# Designing a minibinder against a Paenibacillus tail fiber assembly protein

The site on this Paenibacillus tail fiber assembly protein posed a problem of mixed chemistry. Aromatic side chains, which favor burial, lay among polar groups, which are costly to shield from water unless they find new hydrogen-bond partners. A helical binder of 78 residues had to accommodate both.

Target sequence: MSKIGPKVYYRKTTGEVIYITSQVESPWAVETTKEQDMGFYPQLKGFDPEQVDVLKLEFDKYTEDFTRAKSYWVNPDTGKLEFAYVDTGESKPDYQAPLTEQVSDLKARQDSTEAALLALMDVTKA

Starting binder: GFLEEAIKILFIAIMMMLKGRNDPEFRKLVREVKERLSEEELIEALDQVAEEVDPKDPTFYLAINELYQEIKELKKQQ

Here is the predicted structure of the unmutated complex.
């Protein structure tokens, strides 16, 4: 079994997501080019390839974020996928970094604080 | 037997997907294949289809994988 993550096709200038390919876990998983994908998927037909970009994701990445989000886009300034998890009723969604990354960052800060505390405790015992 | 017929049906399904064709009567045959074969038998059938397509054109594999995903989804509902 080989694994290929989803691909997020979006408009370069606006970050609007056009189509997300399904991730694949199968014996026949194969890498494809943007041109090949744009020729195969009906959702991508009719777009100018020079106006479309692709963001390749790792297998299973952001699955929970996609499930929980109300909308998403690729921020054209950073090239990163962002999610809006609440419907504010406004025309502009409240986009933010994936919650899964935010939780991971908070855990890393917590671990760093714990390590600093342990080091401080070790110094006071010496 | 039925496995050989399933290979033919799945091969035609792949070709129809590549041409963008949708035939309701043929979709019924594909659904019957998906329901009657085990996942292992469906993998074996799709392996045979994969041997018959041009390996230099990965779009055949896109079609095979889309069909395989449809099969897996159907099997979950059973």
């Amino acid at each position: 079994m080989s694994k290929i993550g989803p691909k997020v096709y979006y408009r370069k200038t606006t970050g609007e997501v056009i189509y997300i390919t399904s991730q694949v876990e199968s014996p026949w998983a194969v890498e494809t080019t943007k041109e090949q994908d744009m020729g195969f998927y009906p959702q991508l037909k009719g777009f100018d390839p020079e106006q479309v970009d692709v963001l390749k994701l790792e297998f299973d990445k952001y699955t929970e974020d996609f499930t929980r989000a109300k909308s998403y886009w690729v921020n054209p300034d950073t090239g990163k996928l962002e999610f809006a998890y609440v419907d504010t009723g406004e025309s502009k969604p409240d986009y933010q970094a994936p919650l899964t990354e935010q939780v991971s960052d908070l855990k890393a800060r917590q671990d760093s604080t714990e390590a600093a505390l342990l080091a401080l405790m070790d110094v006071t015992k010496a | 037997g039925f496995l050989e017929e399933a290979i033919k049906i799945l091969f035609i399904a792949i070709m129809m997907m590549l041409k963008g064709r949708n035939d309701p009567e043929f979709r019924k045959l594909v659904r019957e294949v998906k329901e009657r074969l085990s996942e292992e038998e469906l993998i074996e059938a799709l392996d045979q289809v994969a041997e018959e397509v041009d390996p230099k054109d990965p779009t055949f594999y896109l079609a095979i994988n889309e069909l395989y995903q449809e099969i897996k989804e159907l099997k979950k509902q059973q």

In the starting complex, binder helices 3 and 4 met the target's Trp28, in a loop, while helices 1 and 4 met its Phe40, in a helix. All structures and outcomes here were computational predictions, untested by experiment. Each variant was built on the best design so far, called the baseline, and compared with it. Edits always refer to the binder.

## L62K

Binder Leu62, in helix 4, rested against the target's Thr32 and Phe40. In the computational screen, L62K was predicted to weaken binding greatly. The variant could not be placed reliably on the target and was dropped. Lysine probably brought a charge into a spot suited to hydrocarbon, where shedding its water would be costly.

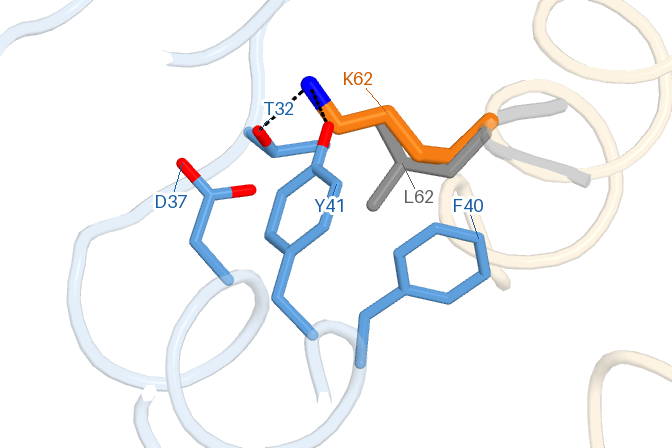
L62K near target Thr32, Asp37, Phe40 and Tyr41, with the old side chain gray, the new one orange and target residues blue. Throughout, dashed lines are the polar contacts of just the one model drawn; the text follows the consensus of the predictions, so the two can differ.

## E66Q

Binder Glu66, a turn further along helix 4, lay against target Phe40. Benchmarked against the baseline, E66Q ranked about equally for predicted binding and was not adopted. Glutamine, neutral but similar in length and shape, kept the Phe40 contact, suggesting that the charge mattered little in this design.

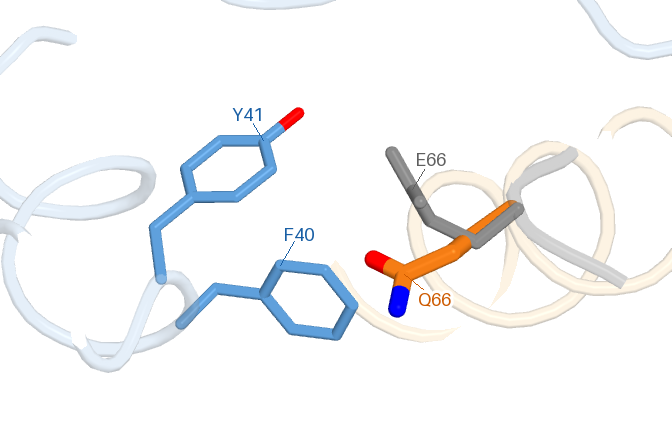
E66Q beside target Phe40 and Tyr41.

## L46V and E66W

Binder Leu46, in helix 3, touched target Trp28, and Glu66 touched target Phe40. After L46V and E66W, the predicted affinity was much lower. No dependable complex emerged, and the baseline stood. Valine may have fallen short of Trp28, or the bulky new tryptophan may have crowded Phe40; the pairing left both possibilities open.

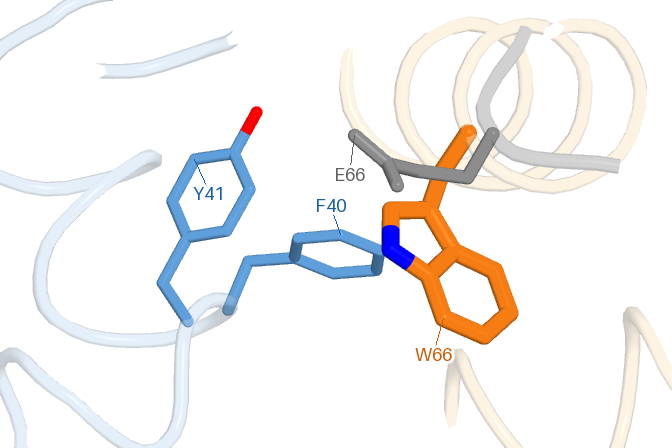
E66W beside target Phe40 and Tyr41.

## I43L and L62I

Binder Ile43, in helix 3, leaned on target Trp28, while Leu62 met target Thr32 and Phe40. Once I43L and L62I were in the sequence, affinity was expected to be lower, so neither was kept.

Both new residues retained those partners. Ile62 also reached target Tyr41, and binder Glu66 gained a hydrogen bond to it, but binder Pro58 lost target Val30. Since these swaps only moved a branch point, side-chain shape probably mattered at one or both positions.

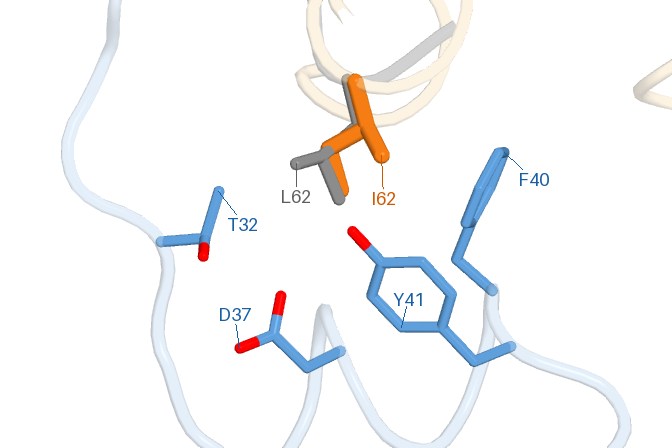
L62I among target Thr32, Asp37, Phe40 and Tyr41.

## T59W and Q69I

In binder helix 4, Thr59 sat against target Gln36, and Gln69 grazed target Gln23. Engineered into the baseline, T59W and Q69I sharply loosened the modelled binding. The binding geometry became uncertain, and the pair was discarded. Tryptophan may have been too large for position 59, or isoleucine ill suited to the polar surroundings of position 69.

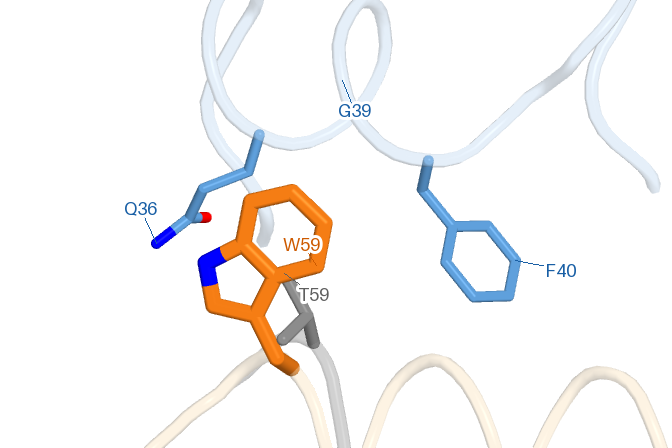
T59W near target Gln36, Gly39 and Phe40.

## L46W and N65L

Binder Leu46 touched target Trp28. Binder Asn65, in helix 4, contacted target Val24 and Trp28 and hydrogen-bonded to Ser26 and the Trp28 backbone. The screen predicted that L46W with N65L would weaken binding severely.

The variant had no trustworthy placement and was set aside. Leucine's side chain cannot form hydrogen bonds, so it may have stranded the target's polar groups, although the added bulk at position 46 could also have been responsible.

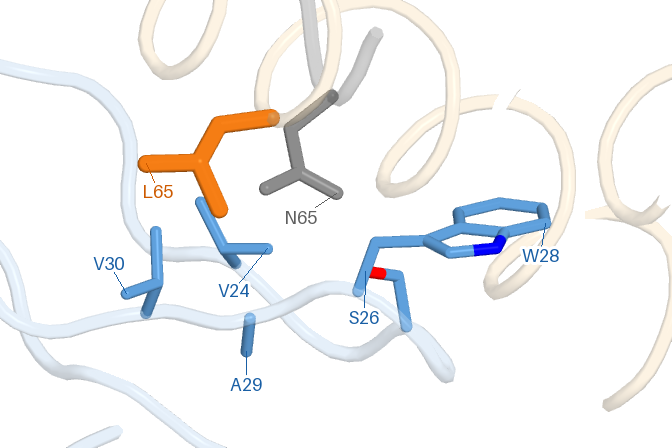
N65L near target Val24, Ser26, Trp28 and Val30, with the variant laid onto the earlier design's pose.

## N22W

Binder Asn22, in the loop after helix 1, had no consistent partner on the target. Compared with the baseline, N22W ranked higher for predicted binding and was carried forward.

The new tryptophan lay against target Phe40 and Pro42, and binder Glu66 gained a hydrogen bond to target Tyr41. Broad aromatic rings pair well with both phenylalanine and proline, so Trp22 probably buried nonpolar surface that asparagine had left uncovered.

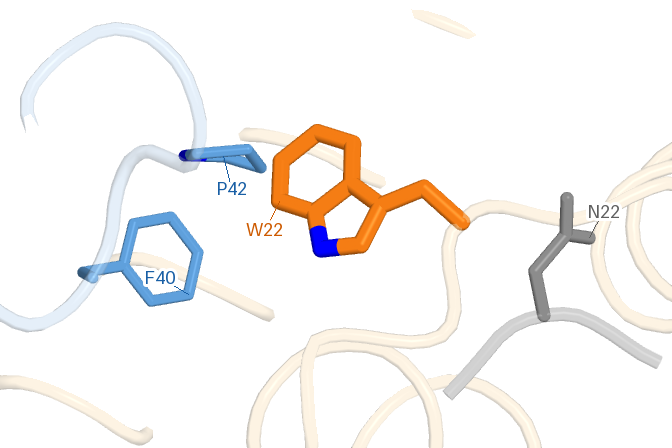
N22W beside target Phe40 and Pro42, with the old binder laid onto the new pose.

## T59V and Q69N

In the new baseline, binder Thr59 only brushed target Gln36 and Phe40, and binder Gln69 skimmed target Gln23, Val24 and Glu25. After T59V and Q69N, the computed affinity was higher, and both edits joined the baseline.

Val59 settled against Gln36, and Asn69 hydrogen-bonded to the Gln23 backbone. Valine replaces threonine's hydroxyl with a methyl while adding little bulk, and asparagine's shorter arm may have positioned its amide better. Either change could have supplied the gain.

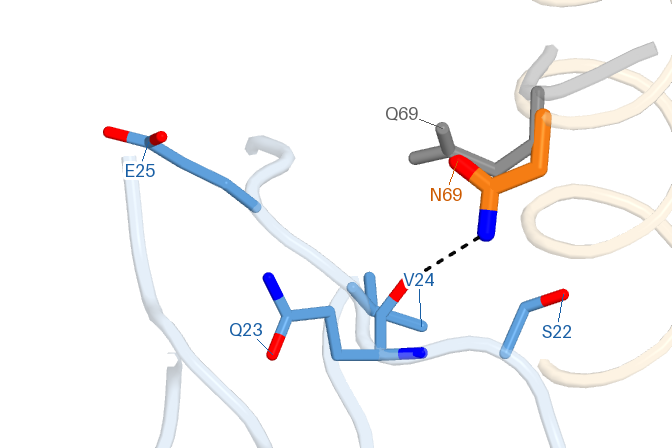
Q69N beside target Ser22, Gln23, Val24 and Glu25.

## A63S and E66I

Binder Ala63, in helix 4, touched target Phe40, while Glu66 met Phe40 and Tyr41 and hydrogen-bonded to the latter. With A63S and E66I in place, affinity was expected to be lower, and the baseline was retained.

Ser63 made only glancing contact with Phe40, and Ile66 touched both rings without the hydrogen bond. Those losses plausibly outweighed new contacts between binder Val59 and target Phe40, and between binder Tyr61 and target Trp28.

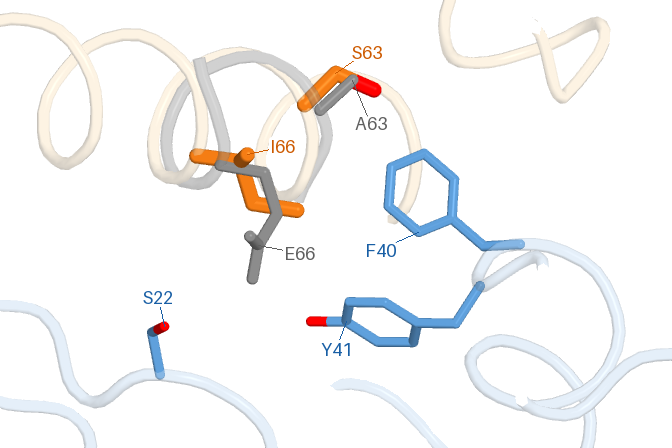
E66I and A63S near target Ser22, Phe40 and Tyr41.

## L46I and N65I

Binder Leu46 still lay against target Trp28, and Asn65 still hydrogen-bonded to target Ser26 and the Trp28 backbone. Introduced together, L46I and N65I were predicted to loosen binding drastically.

No credible pose was found, and both were rejected. Even with a modest edit at position 46, a nonpolar residue at 65 again accompanied a large loss. This pointed toward the missing hydrogen bonds, though it did not clear Ile46.

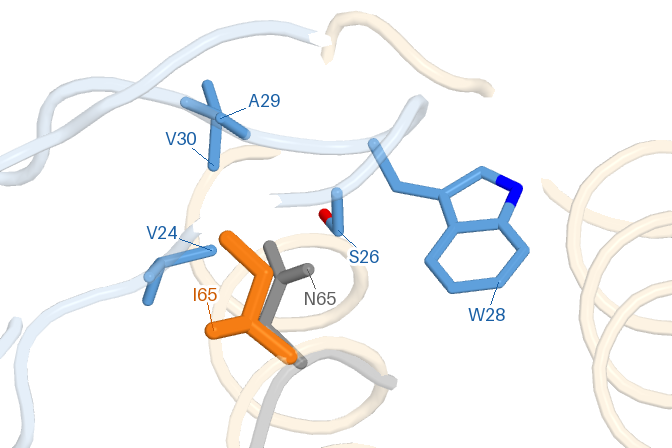
N65I near target Val24, Ser26, Trp28 and Val30, with the variant laid onto the earlier design's pose.

## M17F and Y61E

Binder Met17, in helix 1, now touched target Phe40, and binder Tyr61, in helix 4, covered target Val30. In the screen, M17F with Y61E was predicted to weaken binding greatly. The complex could not be modelled with confidence, and neither edit survived. Glutamate may have put a charge against nonpolar Val30, or rigid phenylalanine may have fitted poorly where methionine could flex.

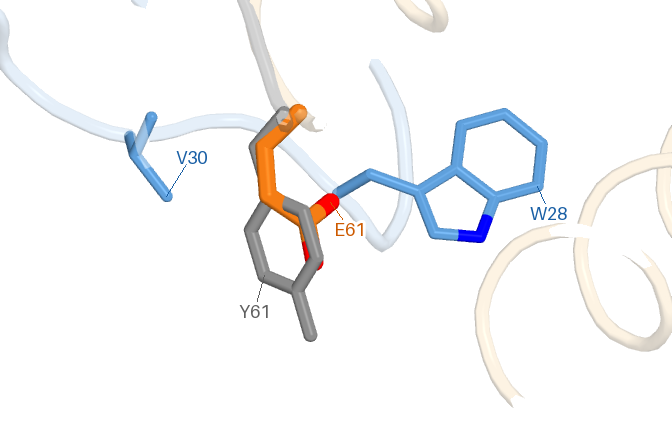
Y61E beside target Trp28 and Val30.

## I7V and M17R

In binder helix 1, Ile7 made no lasting contact with the target, whereas Met17 touched target Phe40. Against the baseline, the I7V and M17R variant ranked lower for predicted binding and was dropped.

Arg17 still reached Phe40, but binder Trp22 lost its contact with that ring. The long, charged arginine may have disturbed this nonpolar cluster. Val7 stayed clear of the target, although an effect on the binder's own fold remained possible.

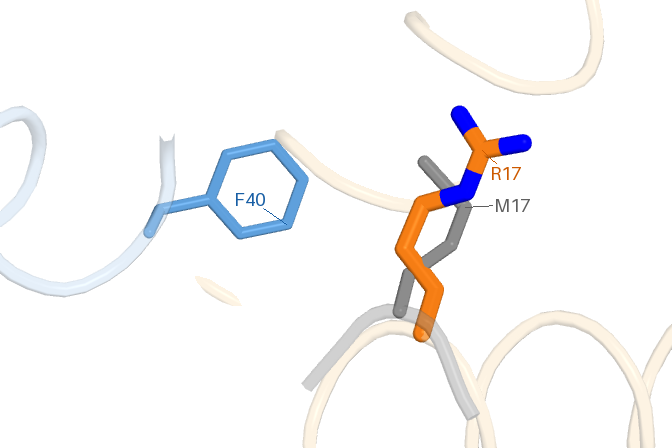
M17R beside target Phe40.

## Y61L

Binder Tyr61 rested on target Val30. After Y61L, the predicted affinity was about the same, and tyrosine stayed in the baseline. Leucine preserved the Val30 contact, suggesting that nonpolar cover was sufficient here, with no need for a ring or hydroxyl.

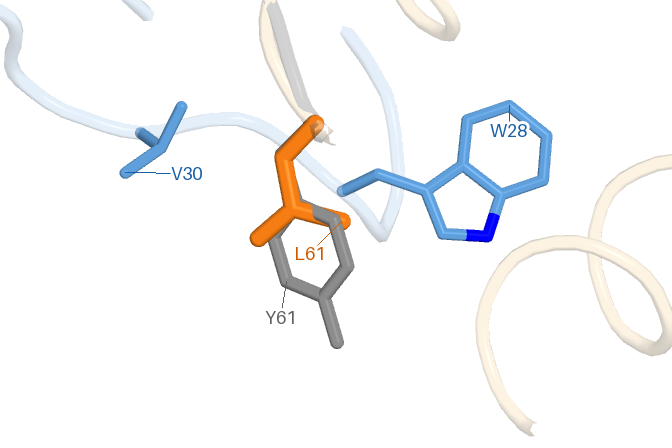
Y61L beside target Trp28 and Val30.

## N65D

Binder Asn65 touched target Val24 and Trp28 and hydrogen-bonded to Ser26 and the Trp28 backbone. Once N65D was in the sequence, affinity was expected to be essentially unchanged, and the edit was not taken up.

Aspartate lost the backbone bond but kept the Ser26 bond and both packing contacts. Alongside the leucine and isoleucine variants, this suggested that a small polar partner for Ser26 mattered more than the backbone bond.

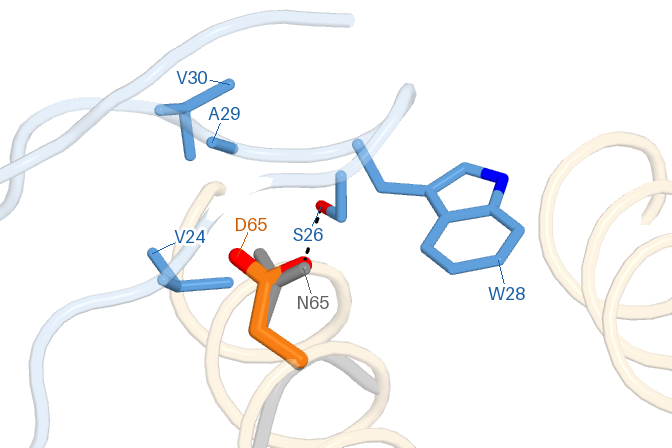
N65D among target Val24, Ser26, Trp28, Ala29 and Val30.

## A6M and D57S

Neither binder Ala6, in helix 1, nor Asp57, in the loop before helix 4, was in regular contact with the target. Engineered into the baseline, A6M and D57S tightened the predicted binding, and both were carried forward.

The new residues also stayed off the target, so contacts did not explain the gain. An indirect effect through the binder's own structure was conceivable.

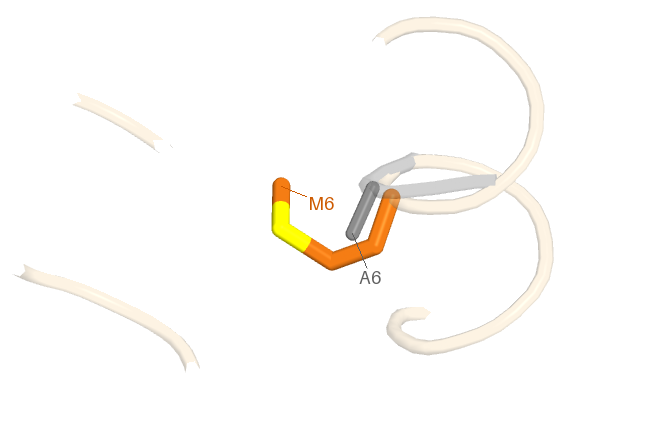
A6M, with no target residue close enough to be drawn.

## K28R and Y61L

Binder Lys28, in helix 2, had no stable target contact, while Tyr61 now touched target Trp28 as well as Val30. The screen predicted that K28R with Y61L would leave binding roughly unchanged, so the baseline stood. Arg28 found no partner, and Leu61 kept only Val30, implying that tyrosine's reach to Trp28 added little.

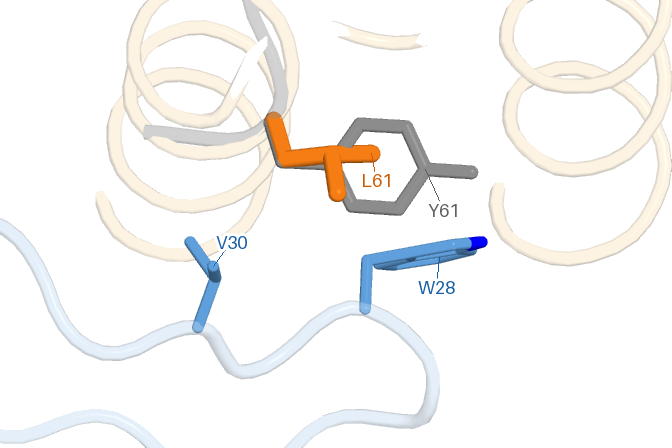
Y61L near target Trp28 and Val30.

## W22F and L62M

Binder Trp22 by now spanned target Phe40, Tyr41 and Pro42, and Leu62 met target Thr32, Phe40 and Tyr41. Benchmarked against the baseline, W22F with L62M ranked lower for predicted binding and was not kept.

Phe22 retained only Pro42. Met62 kept Thr32 and Phe40 but exchanged Tyr41 for target Gln36 and Asp37. Binder Met17 and Leu18 also lost Phe40, and Val59 lost Gln36. The smaller ring, the longer methionine or both apparently loosened the cluster around Phe40.

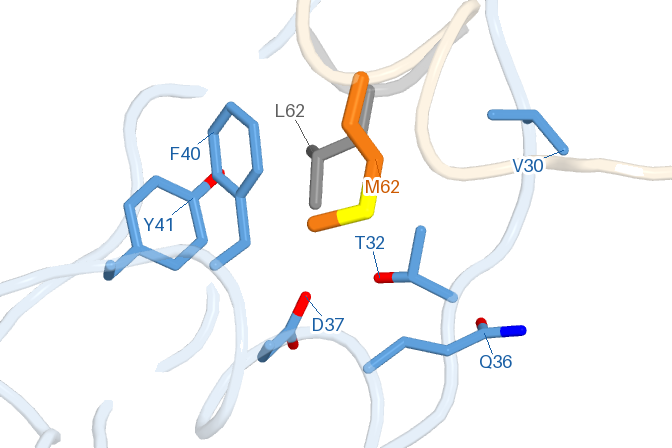
L62M among target Thr32, Gln36, Asp37, Phe40 and Tyr41.

## I43Y and E66D

Binder Ile43 lay against target Trp28, and Glu66 contacted target Phe40 and Tyr41, hydrogen-bonding to the tyrosine. After I43Y and E66D, the computed affinity was lower, and the baseline was retained.

Tyr43 kept Trp28 and added target Pro27, but Asp66 scarcely reached either of its rings and lost the hydrogen bond. Aspartate, one methylene shorter than glutamate, was probably too short, though the tyrosine may have contributed.

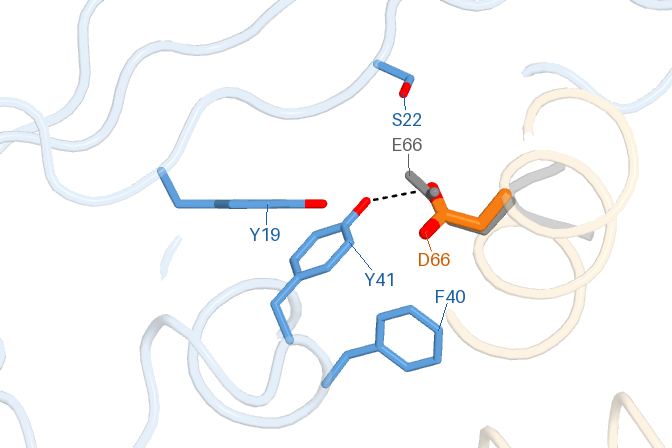
E66D near target Tyr19, Ser22, Phe40 and Tyr41.

## What this target wants from a binder

The best design carried A6M, N22W, D57S, T59V and Q69N. Its interface was modelled with confidence, and its predicted binding ranked far above that of the starting design.

Final binder: GFLEEMIKILFIAIMMMLKGRWDPEFRKLVREVKERLSEEELIEALDQVAEEVDPKSPVFYLAINELYNEIKELKKQQ

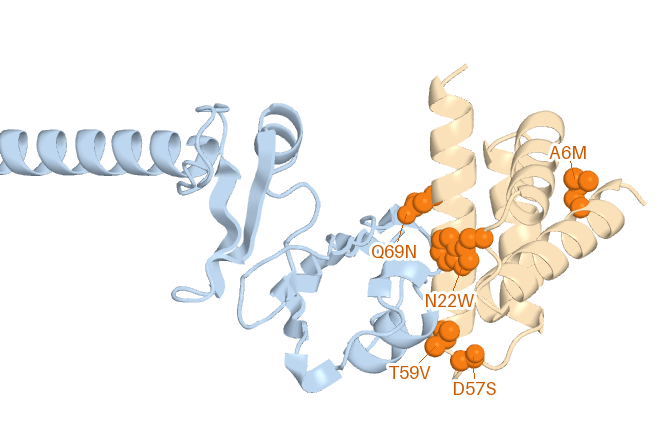
The final complex, with the target pale blue, the binder pale orange and side chains that differ from the start shown as orange spheres.

The predictions favored enclosing both of the target's main aromatic residues. Around target Phe40, binder Met17, Leu18, Leu62 and Ala63 provided nonpolar packing, and a large ring at position 22 extended the cover to target Tyr41 and Pro42. Around target Trp28 lay binder Ile43, Leu46, Ile64 and Tyr68, with Asp47 supplying a hydrogen bond. Binder position 61 accepted tyrosine or leucine over target Val30, and compact valine suited position 59 beside target Gln36.

Polar positions seemed to need the right reach. The favored binder residues were asparagine or aspartate at 65 for target Ser26, asparagine at 69 for the target's Gln23 backbone, and glutamate at 66 for target Tyr41. Glutamine at 66 was tolerated, but was tried only before that bond appeared.

The clearest thing to avoid was lysine at binder position 62. The predictions also disfavored variants with nonpolar residues at 65, charges at 17 or 61, tryptophan at 59, a shorter or nonpolar residue at 66, or replacements for Ile43 or Leu46. Those warnings came from paired edits, so each applied more firmly to the pair than to either position alone.